The target is a DUF7684 domain-containing protein from Caulobacter.

Target sequence: MSTLAYLHLPPGAPPATLPVAAPFKAVLVLETPADPVWRARVSTWLVDSGCLYAMTWGAGCEAWHDAIDDAFIAAHPAGLPDDDQLIMTTWHDDESLDEVADFAAHAAVHPSGDLADALVLHIADRPHEAAVLATFRTPRPAC

Starting nanobody, numbered sequentially along its chain: QVQLQESGGGLVQPGGSLRLSCAASGTDIALHVMGWYRQAPGKERELVASISPFDIISYAESVEGRFTISRDNVKNTLYLQMNSLKPEDTAMYYCRDFTNSSWGQGTQVTVSS

Computed backbone of the complex, before any changes:
Amino acid sequence: MSTLAYLHLPPGAPPATLPVAAPFKAVLVLETPADPVWRARVSTWLVDSGCLYAMTWGAGCEAWHDAIDDAFIAAHPAGLPDDDQLIMTTWHDDESLDEVADFAAHAAVHPSGDLADALVLHIADRPHEAAVLATFRTPRPAC
Amino acid sequence: QVQLQESGGGLVQPGGSLRLSCAASGTDIALHVMGWYRQAPGKERELVASISPFDIISYAESVEGRFTISRDNVKNTLYLQMNSLKPEDTAMYYCRDFTNSSWGQGTQVTVSS
């Protein structure tokens, strides 16, 4: 990843100002369960902000994956856009955060381009920016 | 129920070729991000190749130019063509569906003289 930003959201918090420009990819690091209504609000916020690739890992990662897809569909009531404007979503149970970071850096490629801007969205009671970002800043062999 | 079943592994000499298959059932992989992982004994699991629903493909640097990922949507099957095999390619190879978060059981590839 050539640009990497971190944002902590405690469950229930209102959406914050994004530290990345659209379009971007997002890795959701999910430490705590989330209320479905709040999850839907955050998902809508990500879609509206220009996220084109979302990767979920941790607690409820399938539910978050589904919520982001649902938010994207809801944002396009007249029909889905062309491939270079479609969000891609994956969810990652049975993987380490190191494996997700490698996927995000090398395999999360979108029809619009490589999405060099990346957001790590940390859903947790407390922030752990240095520890979380260390996984994403450690160089791995190029794919 | 979703199942991924790998086949095509085996013993091969350096410079040889193998084609791995991953037959999927219970899901339609045409709309999924799919990939191949490998794990050699004592090493971390490595993402070898991936393919998106839009046929956007990525390879690990160690295999680029030698391996080719492909998909047959009619047969619902993912492939990995492995050419110019080296001893360092020896590993258990796993099929992965990133959209359903599913794994195959793996197929062994052994490259030795």

All structures and binding changes described here are computed predictions, not laboratory observations.

## Variant 1

Q: After Thr99Asn + Asn100Thr in CDR3, does the binder hold the target more or less avidly?

A: Far more avidly, the model predicts. Binder Thr99 makes only a backbone hydrogen bond to target Trp91. Asn99 keeps it and adds bonds to target His65 and the Thr89 backbone, as suits an amide that can both donate and accept. Position 100 only grazes Trp91 either way, and binder Val33 loses contact with target Phe103. The new bonds are a plausible cause, though the substitutions come together. This design becomes the incumbent, the best so far, on which the next variant is built.

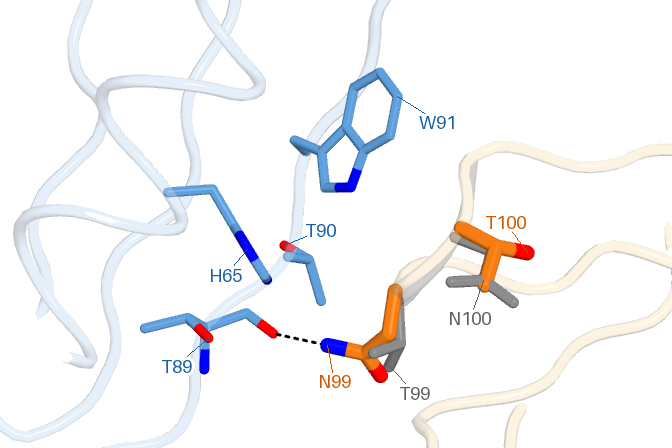
Thr99Asn + Asn100Thr beside target His65, Thr89 and Trp91, with old side chains gray, new ones orange and target residues blue. These views use one predicted model apiece and draw its polar contacts as dashes; the discussion ignores those that don't recur across predictions.

## Variant 2

Q: I only have budget for variants that improve binding. Does Ser50Asp in CDR2 qualify?

A: It doesn't; predicted binding falls sharply. Binder Ser50 just brushes target Ala107, and with aspartate the model finds no reliable pose. A larger, charged group may fit poorly here.

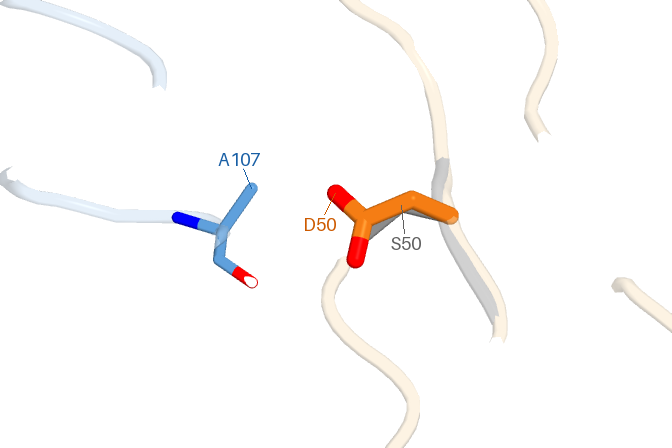
Ser50Asp laid onto the incumbent's pose, near target Ala107.

## Variant 3

Q: Would ordering Phe98Gln + Ser101Asp in CDR3 give me a better binder?

A: No, a much worse one is predicted. Binder Phe98 rests against target Thr90, His92 and Phe103 and pairs backbones with Trp91, while binder Ser101 touches Trp91 and hydrogen-bonds to target Asp93. The variant docks differently: Gln98 meets target Ala59 and Gly60, and Asp101 has no lasting partner. Lost aromatic packing or repulsion from Asp93 could be responsible.

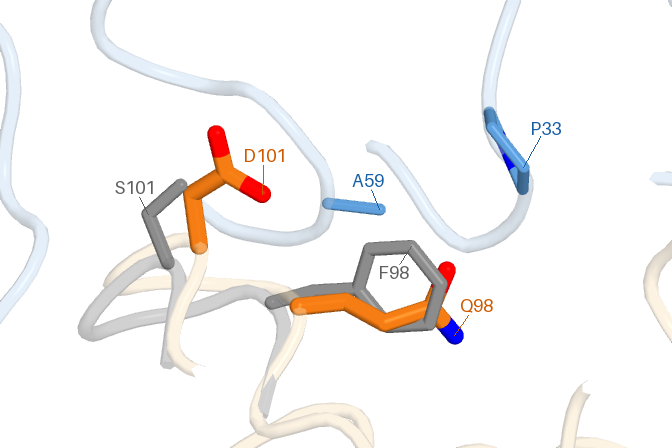
Phe98Gln + Ser101Asp near target Pro33 and Ala59, with the old binder laid onto the new pose.

## Variant 4

Q: Does Phe98Leu alone make binding more or less avid?

A: Much less avid, by prediction. The phenylalanine's contacts with target Thr90, His92 and Phe103 give way to an uncertain pose. Leucine is also hydrophobic, so this patch seems to need the ring's size or flatness.

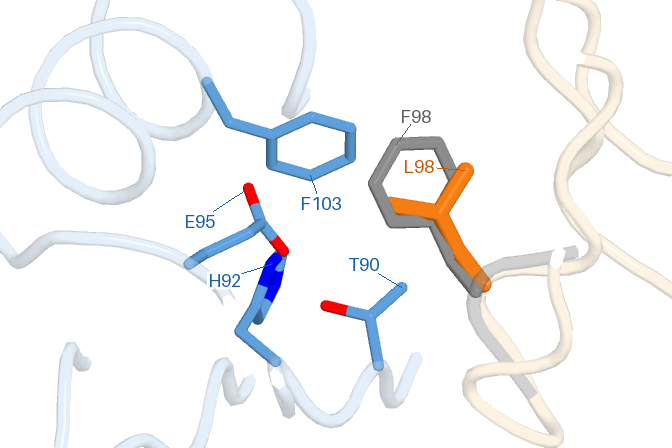
Phe98Leu among target Thr90, His92, Glu95 and Phe103.

## Variant 5

Q: Does Leu31Phe + Ile56Leu earn a place in my budget?

A: It does; predicted binding goes up. Binder position 31, in CDR1, has no stable target contact before or after. In CDR2, Ile56 touches target Val109 and Pro111, and Leu56 adds His110, perhaps because its branch lies farther from the backbone. Binder Val33 also regains target Phe103. Neither substitution is tested alone, and both enter the incumbent.

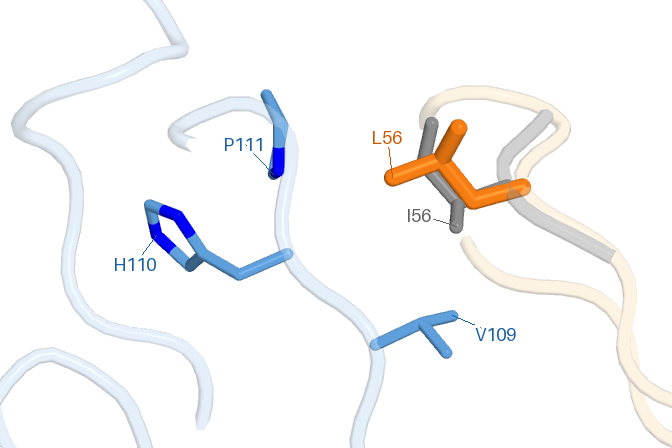
Ile56Leu beside target Val109, His110 and Pro111.

## Variant 6

Q: Would Ser50Met + Ser58Gly in CDR2 give me a better binder than I have now?

A: No, the model expects a far worse one and cannot place it reliably. In the incumbent, both serines touch target Ala107, Ser50 only faintly, and Ser58 hydrogen-bonds to the target's His106 backbone. Methionine may crowd the site, while glycine removes a hydroxyl and may loosen the chain.

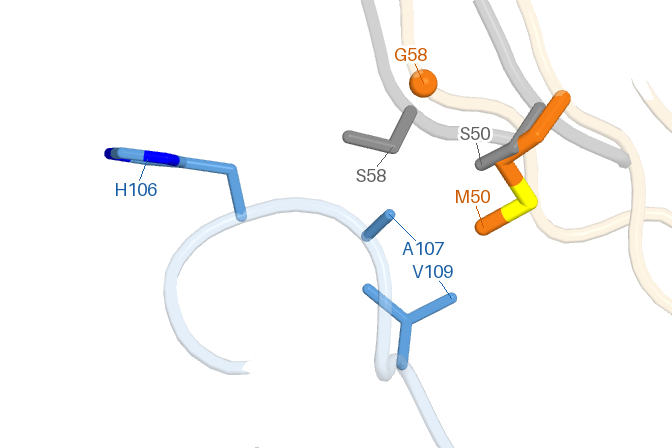
Ser50Met + Ser58Gly near target His106, Ala107 and Val109.

## Variant 7

Q: After Pro53Asp in CDR2, is binding tighter or weaker?

A: Far weaker, as modelled. Binder Pro53 lies against target Met88, whereas the variant has no trustworthy pose. A carboxylate is probably a poor neighbor for methionine, and the loop may miss proline's rigidity.

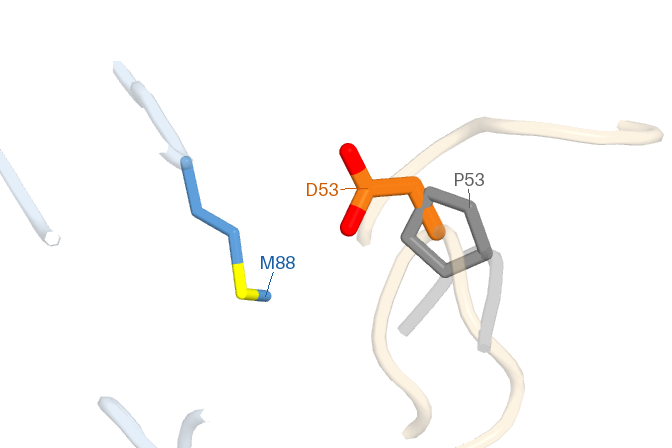
Pro53Asp beside target Met88.

## Variant 8

Q: If I pay only for improvements, does Phe98Tyr + Asn99Val qualify?

A: It doesn't; computed binding drops steeply. Tyr98 keeps the phenylalanine's contacts, but nonpolar Val99 loses the bonds to target His65 and Thr89. Binder Tyr37 also loses its bond to target Glu95, while binder Ser101 gains one to the target's Trp91 backbone. The missing amide is a likely cause, though tyrosine's hydroxyl may contribute.

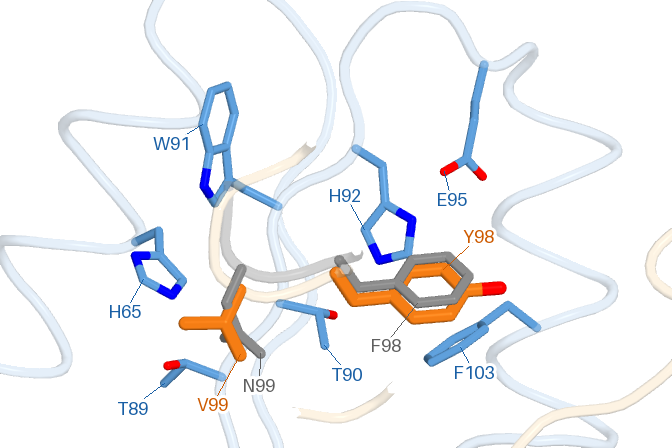
Phe98Tyr + Asn99Val among target His65, Thr89, Trp91, Glu95 and Phe103.

## Variant 9

Q: Would ordering Ser50Lys get me a better binder?

A: No, a far worse one by prediction. Serine's light touch on target Ala107 is replaced by no dependable pose. Since both charges fare badly, limited room or the cost of burying a charge seems likelier than a preference for either sign.

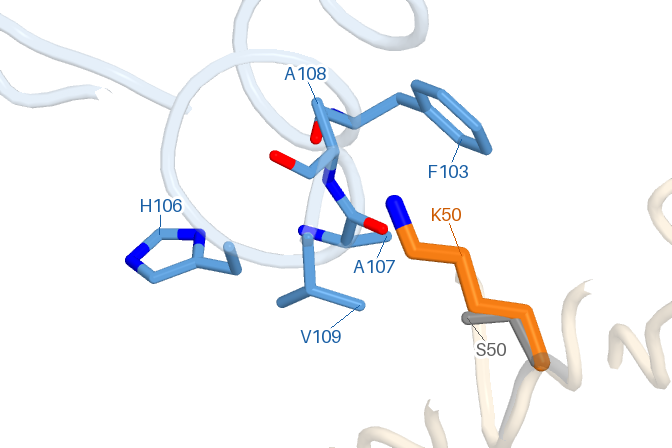
Ser50Lys laid onto the incumbent's pose, near target Phe103 and His106 through Val109.

## Variant 10

Q: With Ser52Asn in CDR2, does the binder bind more or less avidly?

A: More avidly, the prediction says. Binder Ser52 hardly reaches target Met88. Asn52 settles against it and hydrogen-bonds to the target's Val109 backbone, suggesting that the longer polar side chain spans a gap. Binder Glu44 and Arg45 lose their links to target Arg140, yet this variant becomes the incumbent.

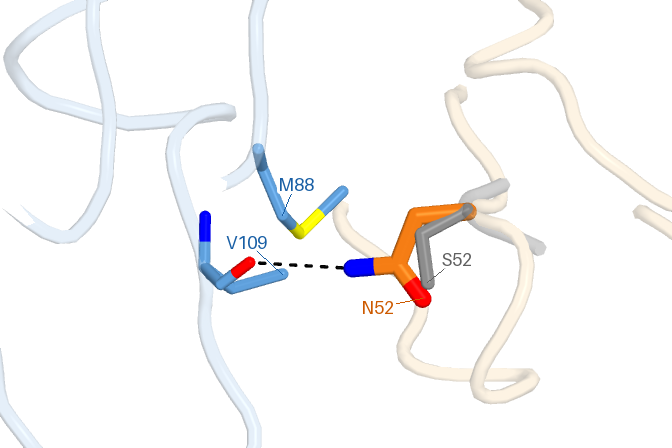
Ser52Asn with target Met88 and Val109.

## Variant 11

Q: Is Phe54Tyr + Ser58Arg in CDR2 worth my budget?

A: It isn't; predicted binding is about flat, so the incumbent stays. Binder Phe54 contacts target Asp83, Leu86, Met88 and Pro111, and Tyr54 keeps all but Leu86. Ser58 now only skims target His106 and Ala107, whereas Arg58 leans on Ala107 and Val109. The effects may both be small, or may cancel.

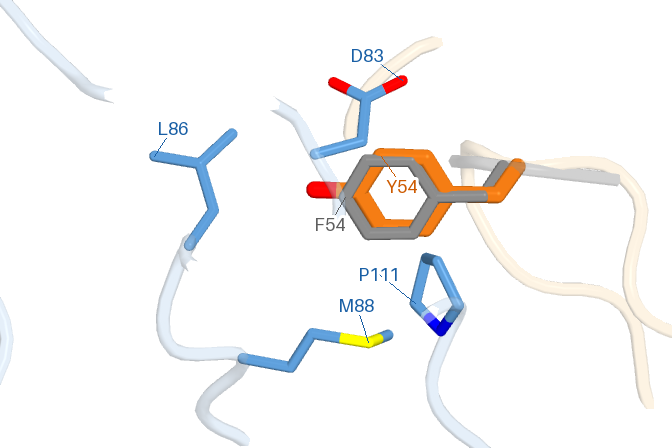
Phe54Tyr among target Asp83, Leu86, Met88 and Pro111.

## Variant 12

Q: Would Asn52Tyr improve on the binder I have?

A: No, it is predicted to be much worse. Asparagine's contacts with target Met88 and Val109 give way to an unreliable pose. The site appears to have room for a small amide but not a bulky ring.

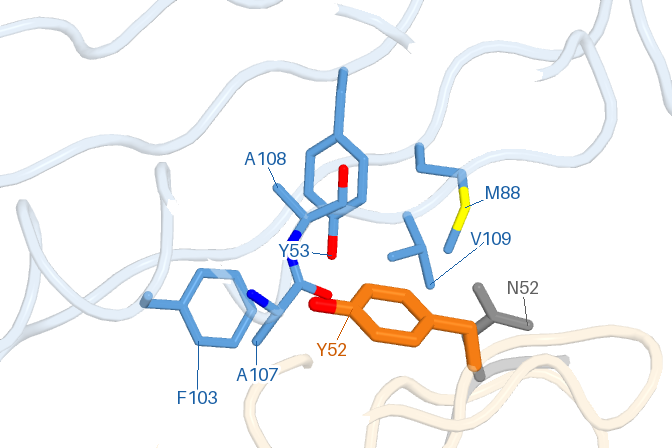
Asn52Tyr laid onto the incumbent's pose, near target Tyr53, Met88, Phe103 and Val109.

## Variant 13

Q: After His32Asn + Thr100Asn, is binding more or less avid?

A: Apparently neither; modelled binding looks unchanged, and the incumbent stays. Binder position 32, in CDR1, makes no persistent contact, and position 100 still grazes target Trp91. Binder Ser62 picks up target Cys143 without evident benefit. Restoring Asn100 seems harmless, which points to Asn99 as the source of the first variant's gain.

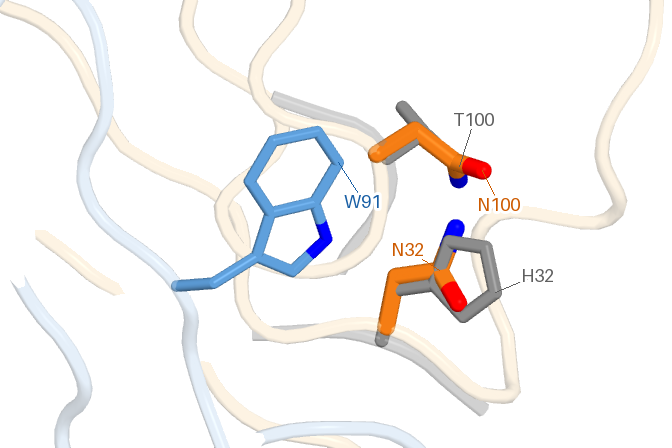
His32Asn + Thr100Asn with target Trp91.

## Variant 14

Q: On a budget reserved for improvements, does Leu56Tyr + Asn99Thr qualify?

A: It doesn't; predicted binding goes far down. Of leucine's target partners, Tyr56 keeps Pro111 but loses Val109 and His110. Thr99 gives up the bonds to target His65 and Thr89, although it and binder Ser101 form bonds to Trp91. Either loss could explain the fall.

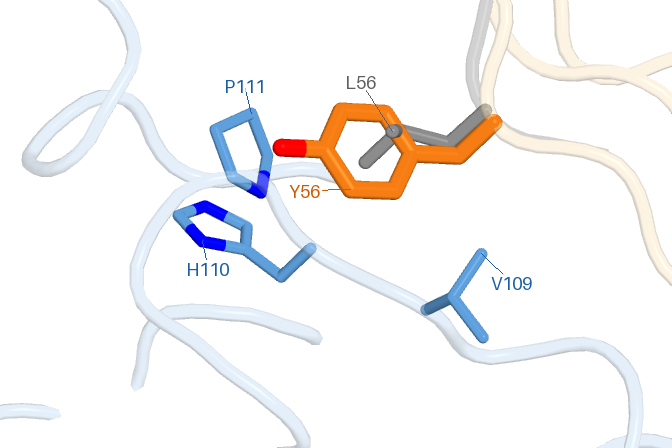
Leu56Tyr beside target Val109, His110 and Pro111.

## Variant 15

Q: Would ordering Ser50His + Ser58Arg give me a better binder?

A: No, a far worse one is expected. Where the serines make only glancing contact, His50 presses on target Ala107 and bonds to its backbone, and Arg58 reaches target Val109. Binder Val33 loses target Phe103, but the contacts do not readily explain so large a drop. Arg58 is tolerated alongside Tyr54, so suspicion falls on bulk at position 50.

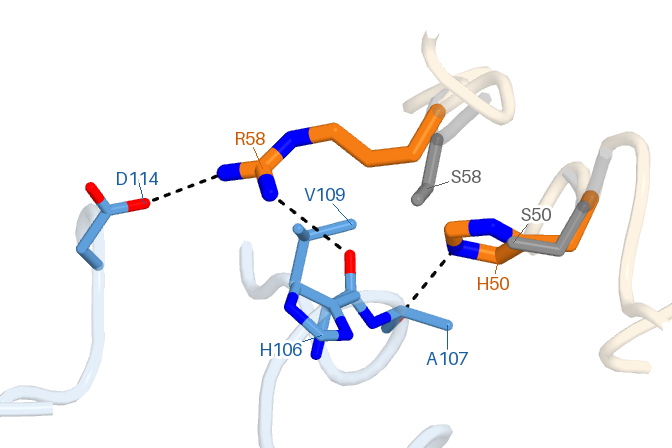
Ser50His + Ser58Arg near target His106, Ala107, Val109 and Asp114.

## Variant 16

Q: Does Phe54Thr + Leu56Tyr strengthen or weaken binding?

A: It greatly weakens predicted binding. Thr54 loses target Leu86, and Tyr56 loses target Val109. Elsewhere, binder Leu47 replaces Val33 against target Phe103, binder Pro53 gains target Met88, and binder Arg96 stops packing against target Glu95. Tyr56 has now appeared in two much poorer variants and may be too bulky, though neither isolates it.

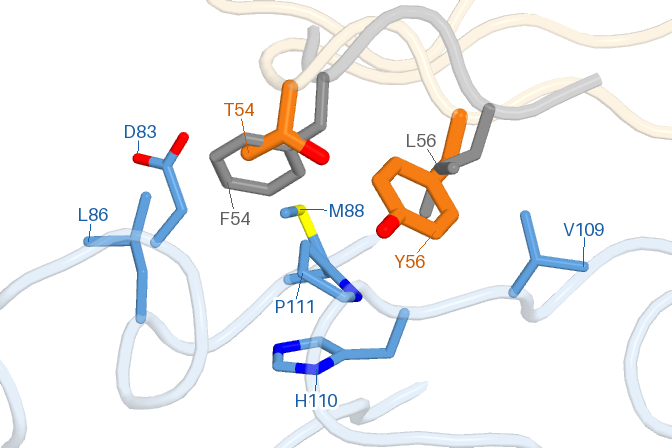
Phe54Thr + Leu56Tyr among target Leu86, Met88, Val109 and Pro111.

## Variant 17

Q: Should my budget stretch to Leu56Ile + Ser58Thr?

A: No; computed binding is roughly level, and the incumbent stays. Ile56 keeps leucine's contacts with target Val109, His110 and Pro111, while Thr58 packs against Ala107 and Val109 more than serine does. Binder Glu44 and Arg45 regain target Arg140, and binder Glu46 meets target Cys143, with no net benefit. Leucine's advantage over isoleucine is therefore uncertain.

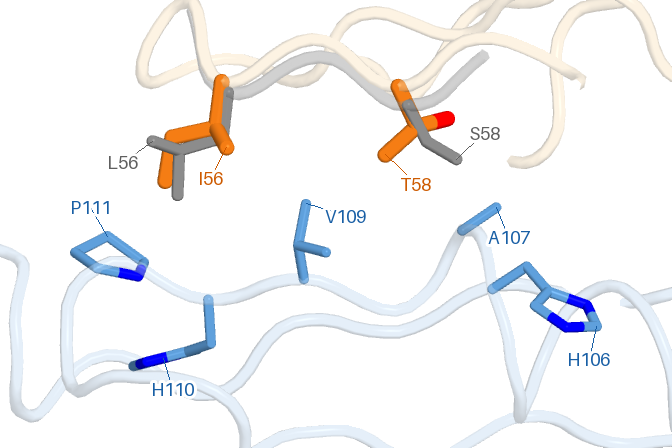
Leu56Ile + Ser58Thr near target His106, Ala107 and Val109 through Pro111.

## What the target wants

The best design carries Leu31Phe + Ser52Asn + Ile56Leu + Thr99Asn + Asn100Thr. It is predicted to bind far better than the start, through a confidently modelled interface.

Final sequence: QVQLQESGGGLVQPGGSLRLSCAASGTDIAFHVMGWYRQAPGKERELVASINPFDLISYAESVEGRFTISRDNVKNTLYLQMNSLKPEDTAMYYCRDFNTSSWGQGTQVTVSS

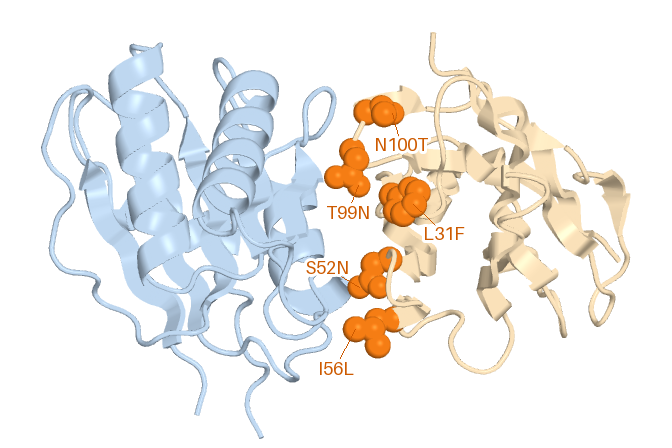
The final complex, with the target pale blue, the binder pale orange and side chains that differ from the start as orange spheres.

In the binder's CDR3, the predictions favor phenylalanine at 98, set against target Thr90, His92 and Phe103, and asparagine at 99, bonding to target His65 and Thr89. Binder Ser101 adds a bond to target Asp93. Binder Val33 packs nearby, and Tyr37, Arg45 and Arg96 engage the target's acidic stretch from Asp93 to Glu99, though these four are never varied.

In CDR2, the predictions favor a small amide at 52 to reach the target's Val109 backbone, an aromatic ring at 54 against target Met88 and Pro111, and a branched aliphatic side chain at 56. The evidence for 54, 56 and 99 comes only from paired substitutions. Binder positions 32, 58 and 100 appear more tolerant.

The predictions argue against larger or charged residues in place of binder Ser50, a bulky ring at 52 and probably 56, aspartate in place of Pro53, and giving up the ring at 98 or the amide at 99.